Varying an antibody Fv against a SnoaL-like protein

The target is a SnoaL-like domain-containing protein from Pseudomonadota.

Target sequence: MHKIASYNQILESENMTLQLPDVVQAYFAVTNGGDAAQLASCFRSDATVSDERKTYEGTTAIEAWQQEARRAFIYQVQPLHALQGQGRLTVIAHLVGNFPGSPVQLSHVFTLEGGRIRSLEITPC

Starting Fv, with heavy (HC) and light (LC) chains each numbered sequentially: VH: EVQLVQSGAEVKKPGSSVKVSCKASGYTFDGYDMHWVRQAPGQGLEWIGEIYPSNGETNYNQKFKDRATLTVDKSTSTAYMELSSLRSEDTAVYYCARDLVSYFGGRIFAIWGQGTLVTVSS VL: DIQMTQSPSSVSASVGDRVTITCKASQGISNFLAWYQQKPGKSPKLLIYAANNLHSGVPSRFSDSGSGTDFTLTISSLQPEDFATYFCQQGFSSPLTFGGGTKVEIK

Predicted structure:
Amino acid sequence: MHKIASYNQILESENMTLQLPDVVQAYFAVTNGGDAAQLASCFRSDATVSDERKTYEGTTAIEAWQQEARRAFIYQVQPLHALQGQGRLTVIAHLVGNFPGSPVQLSHVFTLEGGRIRSLEITPC
Amino acid sequence: EVQLVQSGAEVKKPGSSVKVSCKASGYTFDGYDMHWVRQAPGQGLEWIGEIYPSNGETNYNQKFKDRATLTVDKSTSTAYMELSSLRSEDTAVYYCARDLVSYFGGRIFAIWGQGTLVTVSS
Amino acid sequence: DIQMTQSPSSVSASVGDRVTITCKASQGISNFLAWYQQKPGKSPKLLIYAANNLHSGVPSRFSDSGSGTDFTLTISSLQPEDFATYFCQQGFSSPLTFGGGTKVEIK
């Protein structure tokens, strides 16, 4: 098994890597108070956003997903740690807001293609 | 327009079963948990269980676990609740209800069907 | 199971009155609480959730407060259309449970 060392260990030792790729930085900026319609510029047209149970395909569904969350709740997303390896960028982010279960930390696993987000998977840590 | 439209009222005899349908429209059916809630005449609300349409995963109120079956048909965007071994105390209005958001959880029922009256009498 | 104890069971009030309804959870539920309005013969309607999140189209005269175990729904100035039964609901732990309801009658 050629797996990364325990990435919880790696994430804690690599906290200086909060320098995120421009498109990922833009994603968090838009989700933190931007217009959900601006997500299209962050994603490929065939991109996906998913959790362990749900998948949103294409920019129209991804924009609708963010607009729904922002209509329902006021919250902020703060990247804390990042780890890059094997073509994936994992960002642990702290979410605080008026949603049930706040505050929470969520894992964001990005794959990028051509400077755009190809896939994003969001899961509990 | 997000809507949940339920099947019509039913009259059943004790010991029989009922299957109530809930047709969803105006949203991505697979992406939201569907809940079933009942209300006996003049009484409060009682949660029966939930189903996640994407994979059919269910979670039941233990009170109903042996008699209730929640299913979905993704091709028609329809959820079903079947209750077996009916008794007179199962007389109630049965509601389907969808979560407010797909992402944060919290089981907040933003969209409700119109309700289906099930009457159990001999 | 988390019991939701709602009080009063009914209240009679005049238009313009301030109405307060309380809901107590048998154990801590953080802010996993929602309030519903139900008019006779109709399905419940979401009003407010998770500490002062008004659902779309709900008037600002509705507010809630509380966290943990003790929660309050307030109607700051009762209107004729507010005649209804109100339910609290916890979403913290399975099984999801509702309060017994409070019937608000307008004089």
């Amino acid at each position: 098994m050629h797996k990364i060392a325990s990435y919880n260990q790696i994430l804690e030792s690599e906290n200086m890597t909060l320098q995120l790729p421009d498109v990922v930085q833009a994603y968090f900026a838009v989700t933190n108070g931007g217009d959900a319609a601006q997500l299209a510029s962050c994603f490929r047209s065939d991109a996906t956003v998913s959790d362990e149970r749900k998948t949103y395909e294409g920019t129209t569904a991804i924009e609708a997903w963010q607009q729904e969350a922002r209509r329902a709740f006021i919250y902020q997303v703060q990247p804390l740690h990042a780890l890059q390896g094997q073509g994936r960028l994992t960002v642990i982010a702290h979410l605080v807001g008026n949603f049930p279960g706040s505050p929470v930390q969520l894992s964001h696993v990005f794959t990028l293609e051509g400077g755009r987000i190809r896939s994003l998977e969001i899961t509990p840590c | 327009e997000v809507q949940l439209v339920q099947s019509g009222a039913e009259v059943k005899k004790p010991g029989s079963s009922v299957k109530v349908s809930c047709k969803a429209s105006g949203y991505t059916f697979d992406g939201y948990d569907m809940h079933w809630v009942r209300q006996a005449p003049g009484q409060g609300l009682e949660w029966i269980g939930e189903i996640y349409p994407s994979n059919g995963e269910t979670n039941y109120n233990q009170k109903f676990k042996d008699r209730a079956t929640l299913t979905v048909d993704k091709s028609t965007s329809t959820a079903y609740m079947e209750l077996s071994s009916l008794r007179s105390e199962d007389t109630a209005v049965y509601y389907c209800a969808r979560d407010l958001v797909s992402y944060f959880g919290g089981r907040i029922f933003a969209i409700w069907g119109q309700g289906t009256l099930v009457t159990v009498s001999s | 199971d988390i019991q939701m104890t709602q009080s009063p069971s009914s209240v009679s009030a005049s238009v313009g009155d301030r109405v307060t309804i309380t809901c107590k959870a048998s154990q801590g539920i953080s802010n996993f609480l929602a309030w519903y309005q139900q008019k006779p013969g109709k399905s419940p309607k979401l009003l407010i959730y998770a500490a002062n999140n008004l659902h779309s189209g709900v008037p600002s005269r509705f507010s809630d407060s509380g966290s943990g175990t003790d929660f309050t729904l307030t109607i700051s100035s009762l209107q004729p259309e507010d005649f209804a039964t109100y339910f609290c609901q916890q979403g913290f732990s399975s099984p999801l449970t509702f309060g017994g309801g409070t019937k608000v009658e307008i004089k």

Every structure and binding outcome here is computed, and none has been measured.

1. Is HC p.Val101Lys + p.Phe104Tyr a good or a bad idea for binding? Both positions lie in CDR-H3, the third HC binding loop, and their contacts are unknown because the starting design has no reliable pose on the target. A bad idea: predicted binding drops, and the start remains the current lead. The mutations add a charge and a hydroxyl to hydrophobic positions, but the variant's pose is also uncertain, so contacts cannot explain the result.

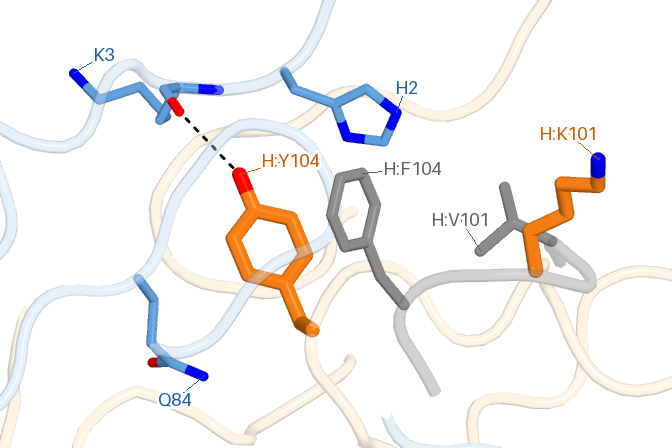
HC p.Val101Lys + p.Phe104Tyr with the old binder laid onto the new pose, showing old side chains in gray, new ones in orange and target His2, Lys3 and Gln84 in blue. The close-ups each come from a single predicted structure, whose polar contacts are dashed; the discussion ignores those that don't recur across predictions.

2. Does HC p.Tyr52Glu + LC p.Asn53Ser sacrifice binding strength? The old residues, in CDR-H2 and CDR-L2, have no known partners. Yes, predicted strength is sacrificed. A ring becomes an acid and a polar side chain shortens, but without a dependable pose, neither change can be tied to the loss.

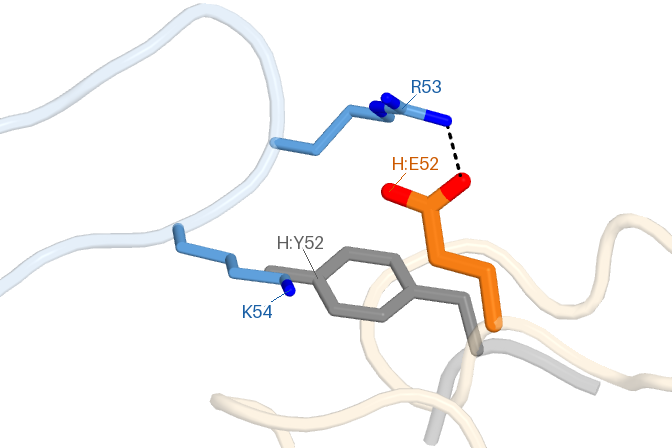
HC p.Tyr52Glu with target Arg53 and Lys54.

3. How does HC p.Gly106Thr, at a CDR-H3 position with no assigned contacts, stack up against the current lead? It is predicted to fall behind. Threonine restricts the backbone more than glycine does, which may not suit this version of the loop, though the pose remains too uncertain to tell.

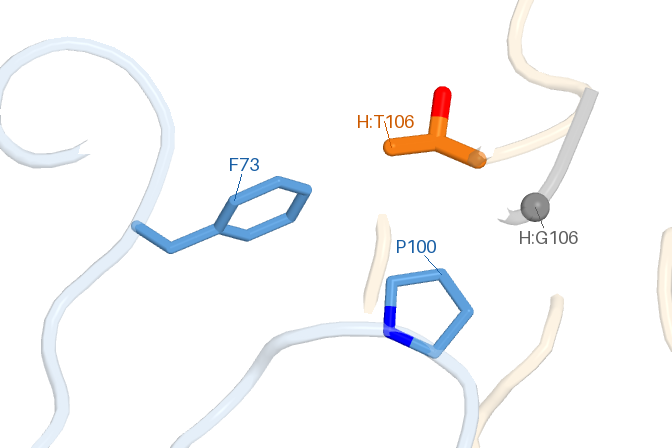
HC p.Gly106Thr with target Phe73 and Pro100.

4. Does HC p.Ser102Trp + LC p.Phe32Glu reduce affinity for the target? Neither old residue, in CDR-H3 or CDR-L1, can be placed against it. Yes, computed affinity decreases. Extra bulk at HC 102 or an acid in place of the LC ring could be responsible, but again no trustworthy complex emerges.

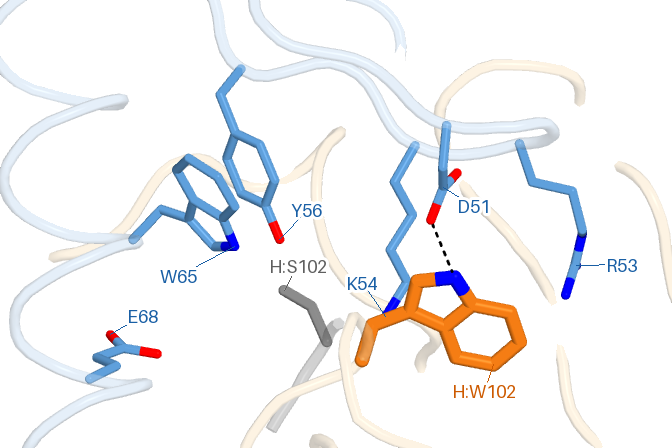
HC p.Ser102Trp with target Asp51, Arg53, Lys54, Tyr56, Trp65 and Glu68.

5. Would HC p.Phe104His hurt how this binder sticks? The partners of this CDR-H3 phenylalanine are still unresolved. Yes, it is predicted to hurt. The variant has no clear pose either, but the single mutation suggests that a smaller, more polar ring is a poor substitute here.

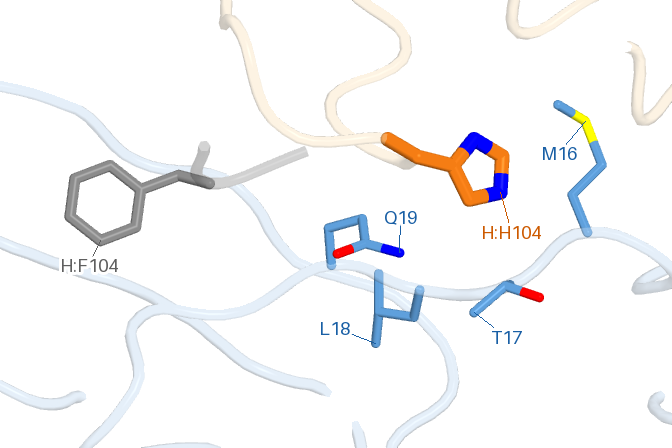
HC p.Phe104His with target Met16, Thr17, Leu18 and Gln19, the old binder laid onto the new pose.

6. What about LC p.Phe32Tyr, at a CDR-L1 ring with no established contacts: good idea or bad? A good idea: predicted affinity rises, and this variant becomes the current lead. The Fv now has a credible pose, with LC Tyr32 resting against target Pro100 and Gly101. Aromatic rings pack well on proline, and tyrosine probably helps by keeping the ring while adding a hydroxyl suited to the exposed backbone of a loop.

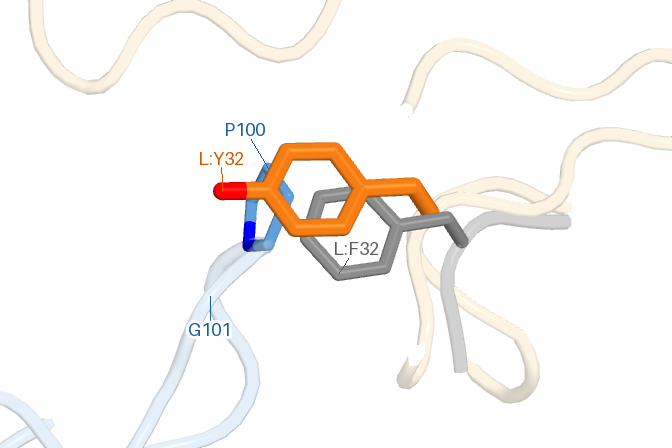
LC p.Phe32Tyr with target Pro100 and Gly101.

7. Does HC p.Asp30Thr + p.Ser102Gly give up binding strength? HC Asp30, in CDR-H1, makes no consistent contact. HC Ser102 hydrogen-bonds to target Lys54 and Glu68 through its backbone and to Tyr56 and Glu68 through its side chain, and also leans on Tyr56. No, predicted strength improves, and both mutations join the current lead. HC Thr30 now bonds to the backbone of target Thr55, partly through its own backbone, while the HC Gly102 backbone bonds to target Lys54 and Tyr56. Elsewhere, the HC Gly31 backbone bonds to target Tyr56, HC Arg98 forms a salt bridge with target Glu68, and HC Leu100 meets target Ala72. HC Tyr52 leaves target Lys54, and LC Asn53 loses its bond to the target Asn98 backbone. The HC loops may now sit more snugly along the target strand, though the credit cannot be divided between the mutations.

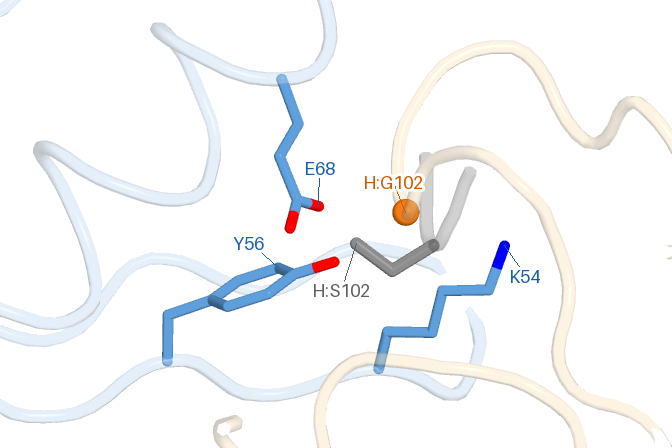
HC p.Ser102Gly with target Lys54, Tyr56 and Glu68.

8. How does HC p.Asp33Tyr + p.Val101Met compare with the current lead? HC Asp33, in CDR-H1, only grazes target Lys54, and HC Val101 sits against target Glu68. It lands far behind on predicted binding. The Fv can no longer be placed reliably. Both replacements are larger, so crowding is plausible, but there are no contacts to confirm it.

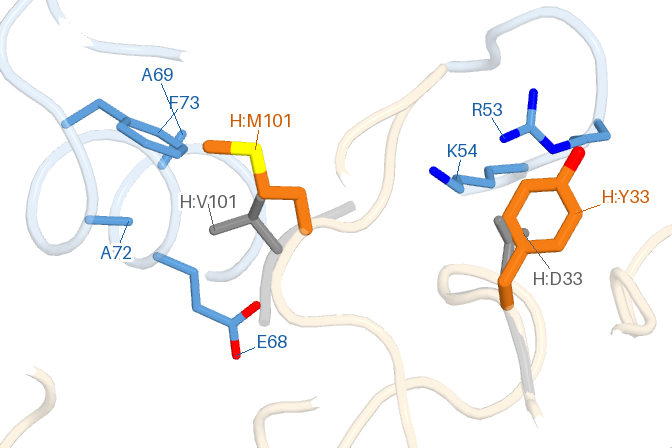
HC p.Asp33Tyr + p.Val101Met laid onto the earlier design's pose, with target Arg53, Lys54, Glu68, Ala69, Ala72 and Phe73.

9. Does HC p.Phe104Ser lower affinity? In the current lead, this ring nestles among target Phe73, Tyr75, Leu95 and Phe99. Yes, predicted affinity falls sharply, and the pose becomes uncertain. A small, polar serine cannot cover that hydrophobic patch, which suggests that the phenylalanine serves as an anchor.

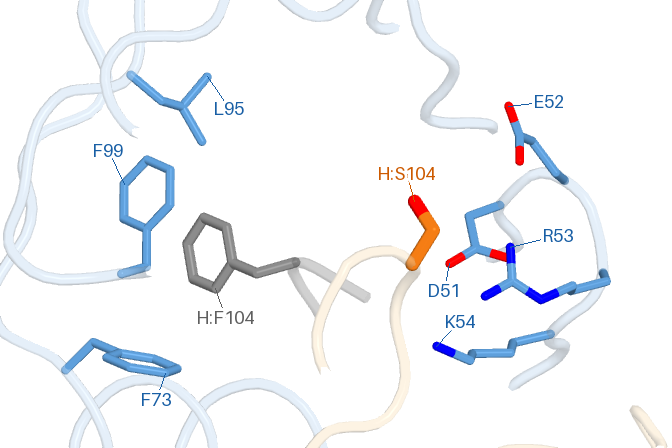
HC p.Phe104Ser laid onto the earlier design's pose, with target residues including Arg53, Lys54, Phe73, Leu95 and Phe99.

10. Would HC p.Tyr103Phe + p.Gly105Arg hurt the binder's hold? In CDR-H3, Tyr103 lies against target Trp65, Ala69, Tyr75 and Ile122, while Gly105 brushes target Lys54. Yes, it is expected to hurt. HC Phe103 keeps only target Ala69, and HC Arg105 comes close to the likewise positive target Arg53. The hydrogen bonds from HC Thr30 and Gly31 to the target strand also disappear. Charge repulsion is a likely contributor, but the missing hydroxyl may matter too.

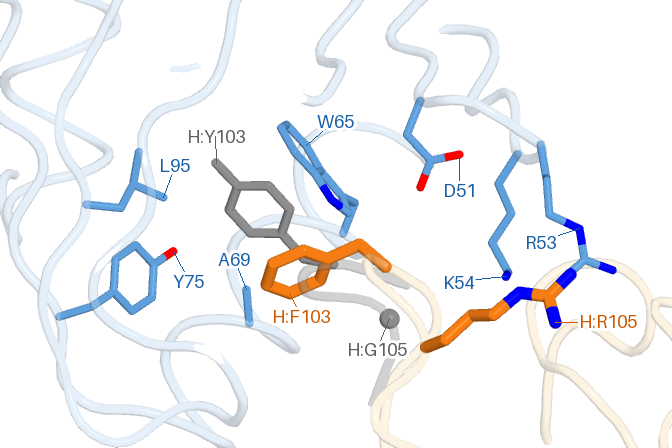
HC p.Tyr103Phe + p.Gly105Arg with target residues including Arg53, Lys54, Trp65, Ala69 and Tyr75.

11. Is HC p.Gly102Thr + LC p.Ala50Gly a good move or a bad one? The HC Gly102 backbone bonds to target Lys54 and Tyr56, and LC Ala50, in CDR-L2, rests on target Pro100. A bad one: modelled binding drops steeply. HC Thr102 touches target Lys54 and bonds to Tyr56, but the glycine's backbone bonds are gone, and LC Gly50 merely skims target Asn98 and Pro100. Target Lys54 gains a salt bridge with HC Asp33 and packing from HC Tyr52, and LC Ser30 pairs backbones with target Gly101, yet HC Thr30 and Gly31 lose their strand bonds. The branched threonine may displace the HC loops, while removing the LC methyl may weaken the packing on proline.

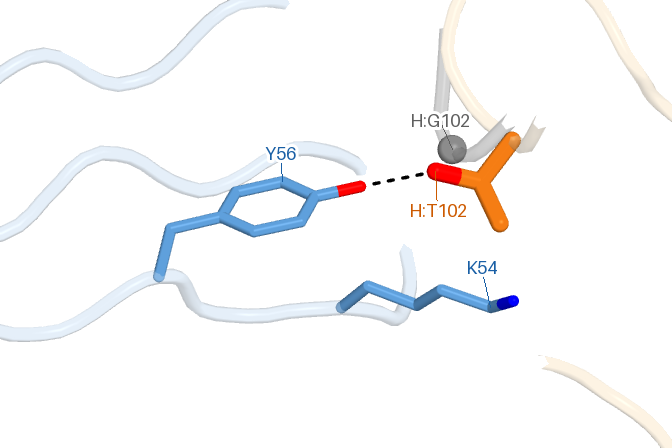
HC p.Gly102Thr with target Lys54 and Tyr56.

12. Does HC p.Tyr52Asn, replacing a CDR-H2 ring that lies against target Arg53, cost binding strength? Yes, predicted strength is lost. HC Asn52 and Ser54 both bond to the target Arg53 backbone, and HC Asp33 forms a salt bridge with target Lys54. However, HC Thr30 loses its bonds to target Thr55, as does HC Gly102 its bond to target Lys54. A broad ring against arginine may position the loops better than the new polar contacts do.

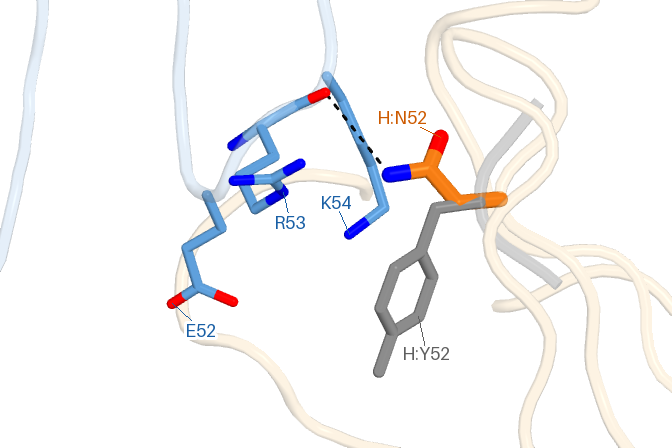
HC p.Tyr52Asn with target Glu52, Arg53 and Lys54.

13. Where does HC p.Thr28Asp stand against the current lead? This CDR-H1 threonine presses against target Tyr56. The prediction puts the variant far behind. HC Asp28 scarcely reaches target Ala61, and the strand bonds of HC Thr30 and Gly31 vanish. New salt bridges, from HC Asp33 to target Lys54 and HC Glu50 to target Arg53, do not compensate, nor does HC Tyr52 settling on target Lys54. A carboxylate probably suits the target's aromatic ring less well than threonine does, letting CDR-H1 slip.

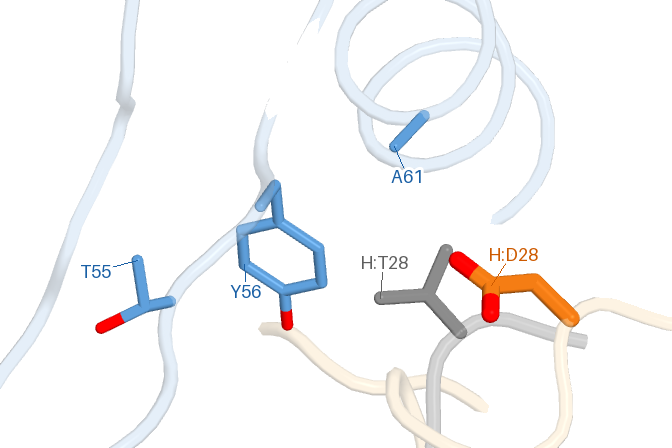
HC p.Thr28Asp with target Thr55, Tyr56 and Ala61.

14. Does HC p.Thr30Ile + p.Tyr32Phe reduce affinity? In CDR-H1, Thr30 bonds to the target Thr55 backbone, while Tyr32 contacts target Tyr56 and Glu68 and hydrogen-bonds to the latter. Yes, computed affinity decreases greatly. HC Ile30 makes only glancing contact with target Ala61, and HC Phe32 keeps just the packing on target Glu68. HC Asp33 and Glu50 gain salt bridges, but HC Gly31, Tyr52 and Tyr103 lose their contacts with target Tyr56, Arg53 and Ala69, respectively. Each mutation removes a hydroxyl, so the loop likely depends on one or both for its alignment.

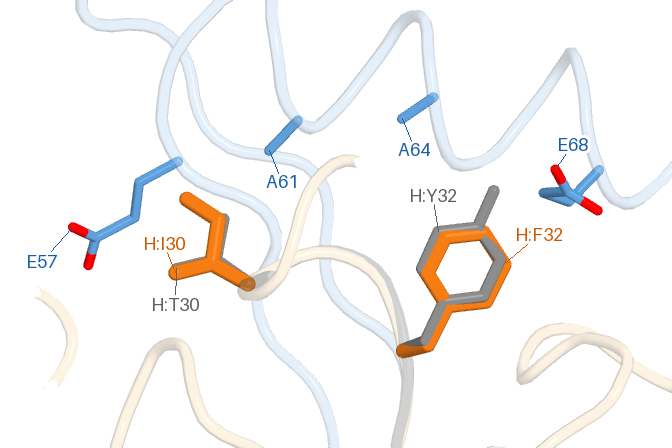
HC p.Thr30Ile + p.Tyr32Phe with target Glu57, Ala61, Ala64 and Glu68, the old binder laid onto the new pose.

15. Would HC p.Tyr103Glu + p.Gly106Thr hurt how the Fv sticks? HC Tyr103 touches target Trp65, Ala69, Tyr75 and Ile122, while HC Gly106 has no lasting partner. No, it is predicted to help, and the variant becomes the current lead. HC Glu103 lies against target Trp65 and hydrogen-bonds to it, presumably at the indole NH, while HC Thr106 meets target Phe73 and Pro100. HC Leu100 and Val101 also reach target Phe73, with the valine leaving target Glu68, and HC Asp33 forms a salt bridge with target Lys54. Fuller packing around target Phe73 may explain the gain. Since HC p.Gly106Thr alone fares worse in trial 3, any benefit from it seems to depend on HC Glu103 or the earlier mutations.

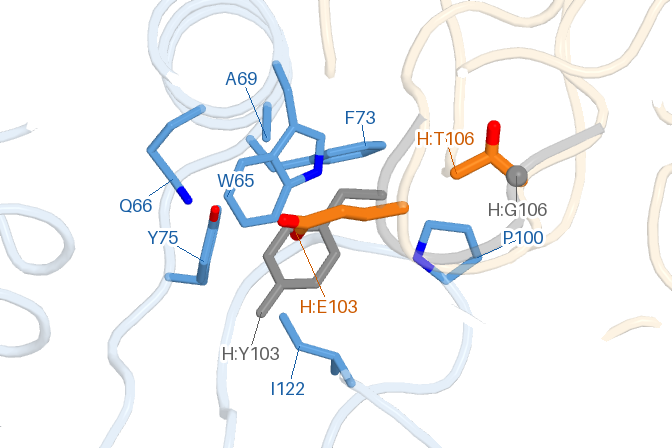
HC p.Tyr103Glu + p.Gly106Thr with target residues including Trp65, Ala69, Phe73, Tyr75 and Pro100.

16. Is HC p.Phe104Trp a good or a bad idea, given that the present ring fits against target Phe73, Tyr75 and Phe99? A bad idea: predicted binding drops heavily, and no dependable pose remains. Tryptophan may be too large for the site. With serine and histidine also losing, the patch appears to select for both size and hydrophobicity.

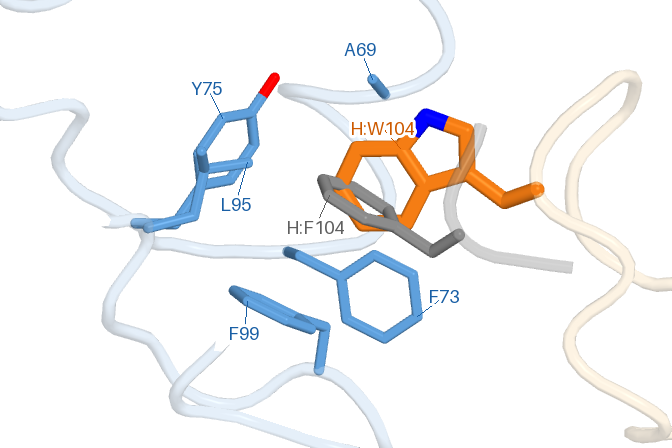
HC p.Phe104Trp with target Ala69, Phe73, Tyr75, Leu95 and Phe99.

The best design overall comes from trial 15 and carries HC p.Asp30Thr + p.Ser102Gly + p.Tyr103Glu + p.Gly106Thr + LC p.Phe32Tyr. It ranks far above the start on predicted binding, with moderate confidence in its modelled interface.

Final sequence: VH: EVQLVQSGAEVKKPGSSVKVSCKASGYTFTGYDMHWVRQAPGQGLEWIGEIYPSNGETNYNQKFKDRATLTVDKSTSTAYMELSSLRSEDTAVYYCARDLVGEFGTRIFAIWGQGTLVTVSS VL: DIQMTQSPSSVSASVGDRVTITCKASQGISNYLAWYQQKPGKSPKLLIYAANNLHSGVPSRFSDSGSGTDFTLTISSLQPEDFATYFCQQGFSSPLTFGGGTKVEIK

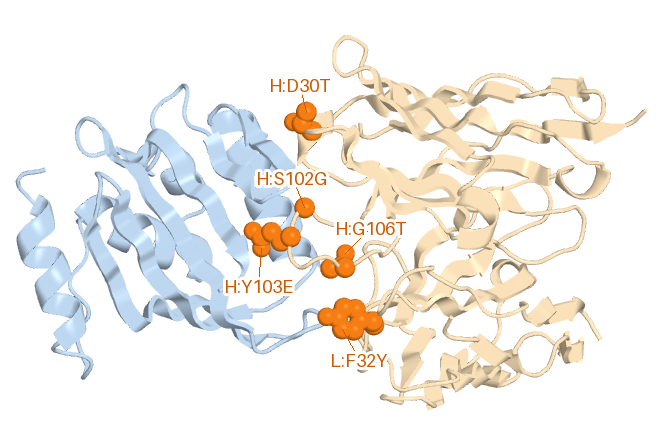
The whole final complex, with the target in pale blue, the binder in pale orange and side chains that differ from the start as orange spheres.

So what does this target want? At its hydrophobic patch of Phe73, Tyr75 and Phe99, the predictions favor phenylalanine at HC 104, with HC Leu100, Val101 and Thr106 gathered around target Phe73. Glutamate at HC 103, tested only alongside HC Thr106, offers a hydrogen bond to target Trp65. The target loop at Pro100 and Gly101 is best served by tyrosine at LC 32, which in the final model both packs there and bonds to the backbone.

Along target Lys54 to Tyr56, the predictions favor backbone hydrogen bonds from small residues: HC Thr30, Gly31 and Gly102. Around them, HC Thr28 rests on target Tyr56, the HC Tyr52 ring covers target Arg53, and HC Tyr32 and Arg98 supply a hydroxyl and a positive charge to target Glu68.

The predictions disfavor every replacement tried at HC 104, an acid at HC 28 and loss of the ring at HC 52. Paired mutations argue more tentatively against extra bulk at HC 33, 101 and 102, a positive charge at HC 105, removing the hydroxyls at HC 30 and 32, and trimming LC Ala50. Above all, they favor preserving the hold on the target strand: variants that lose the bonds between HC Thr30 and target Thr55 consistently rank lower, even when they gain salt bridges.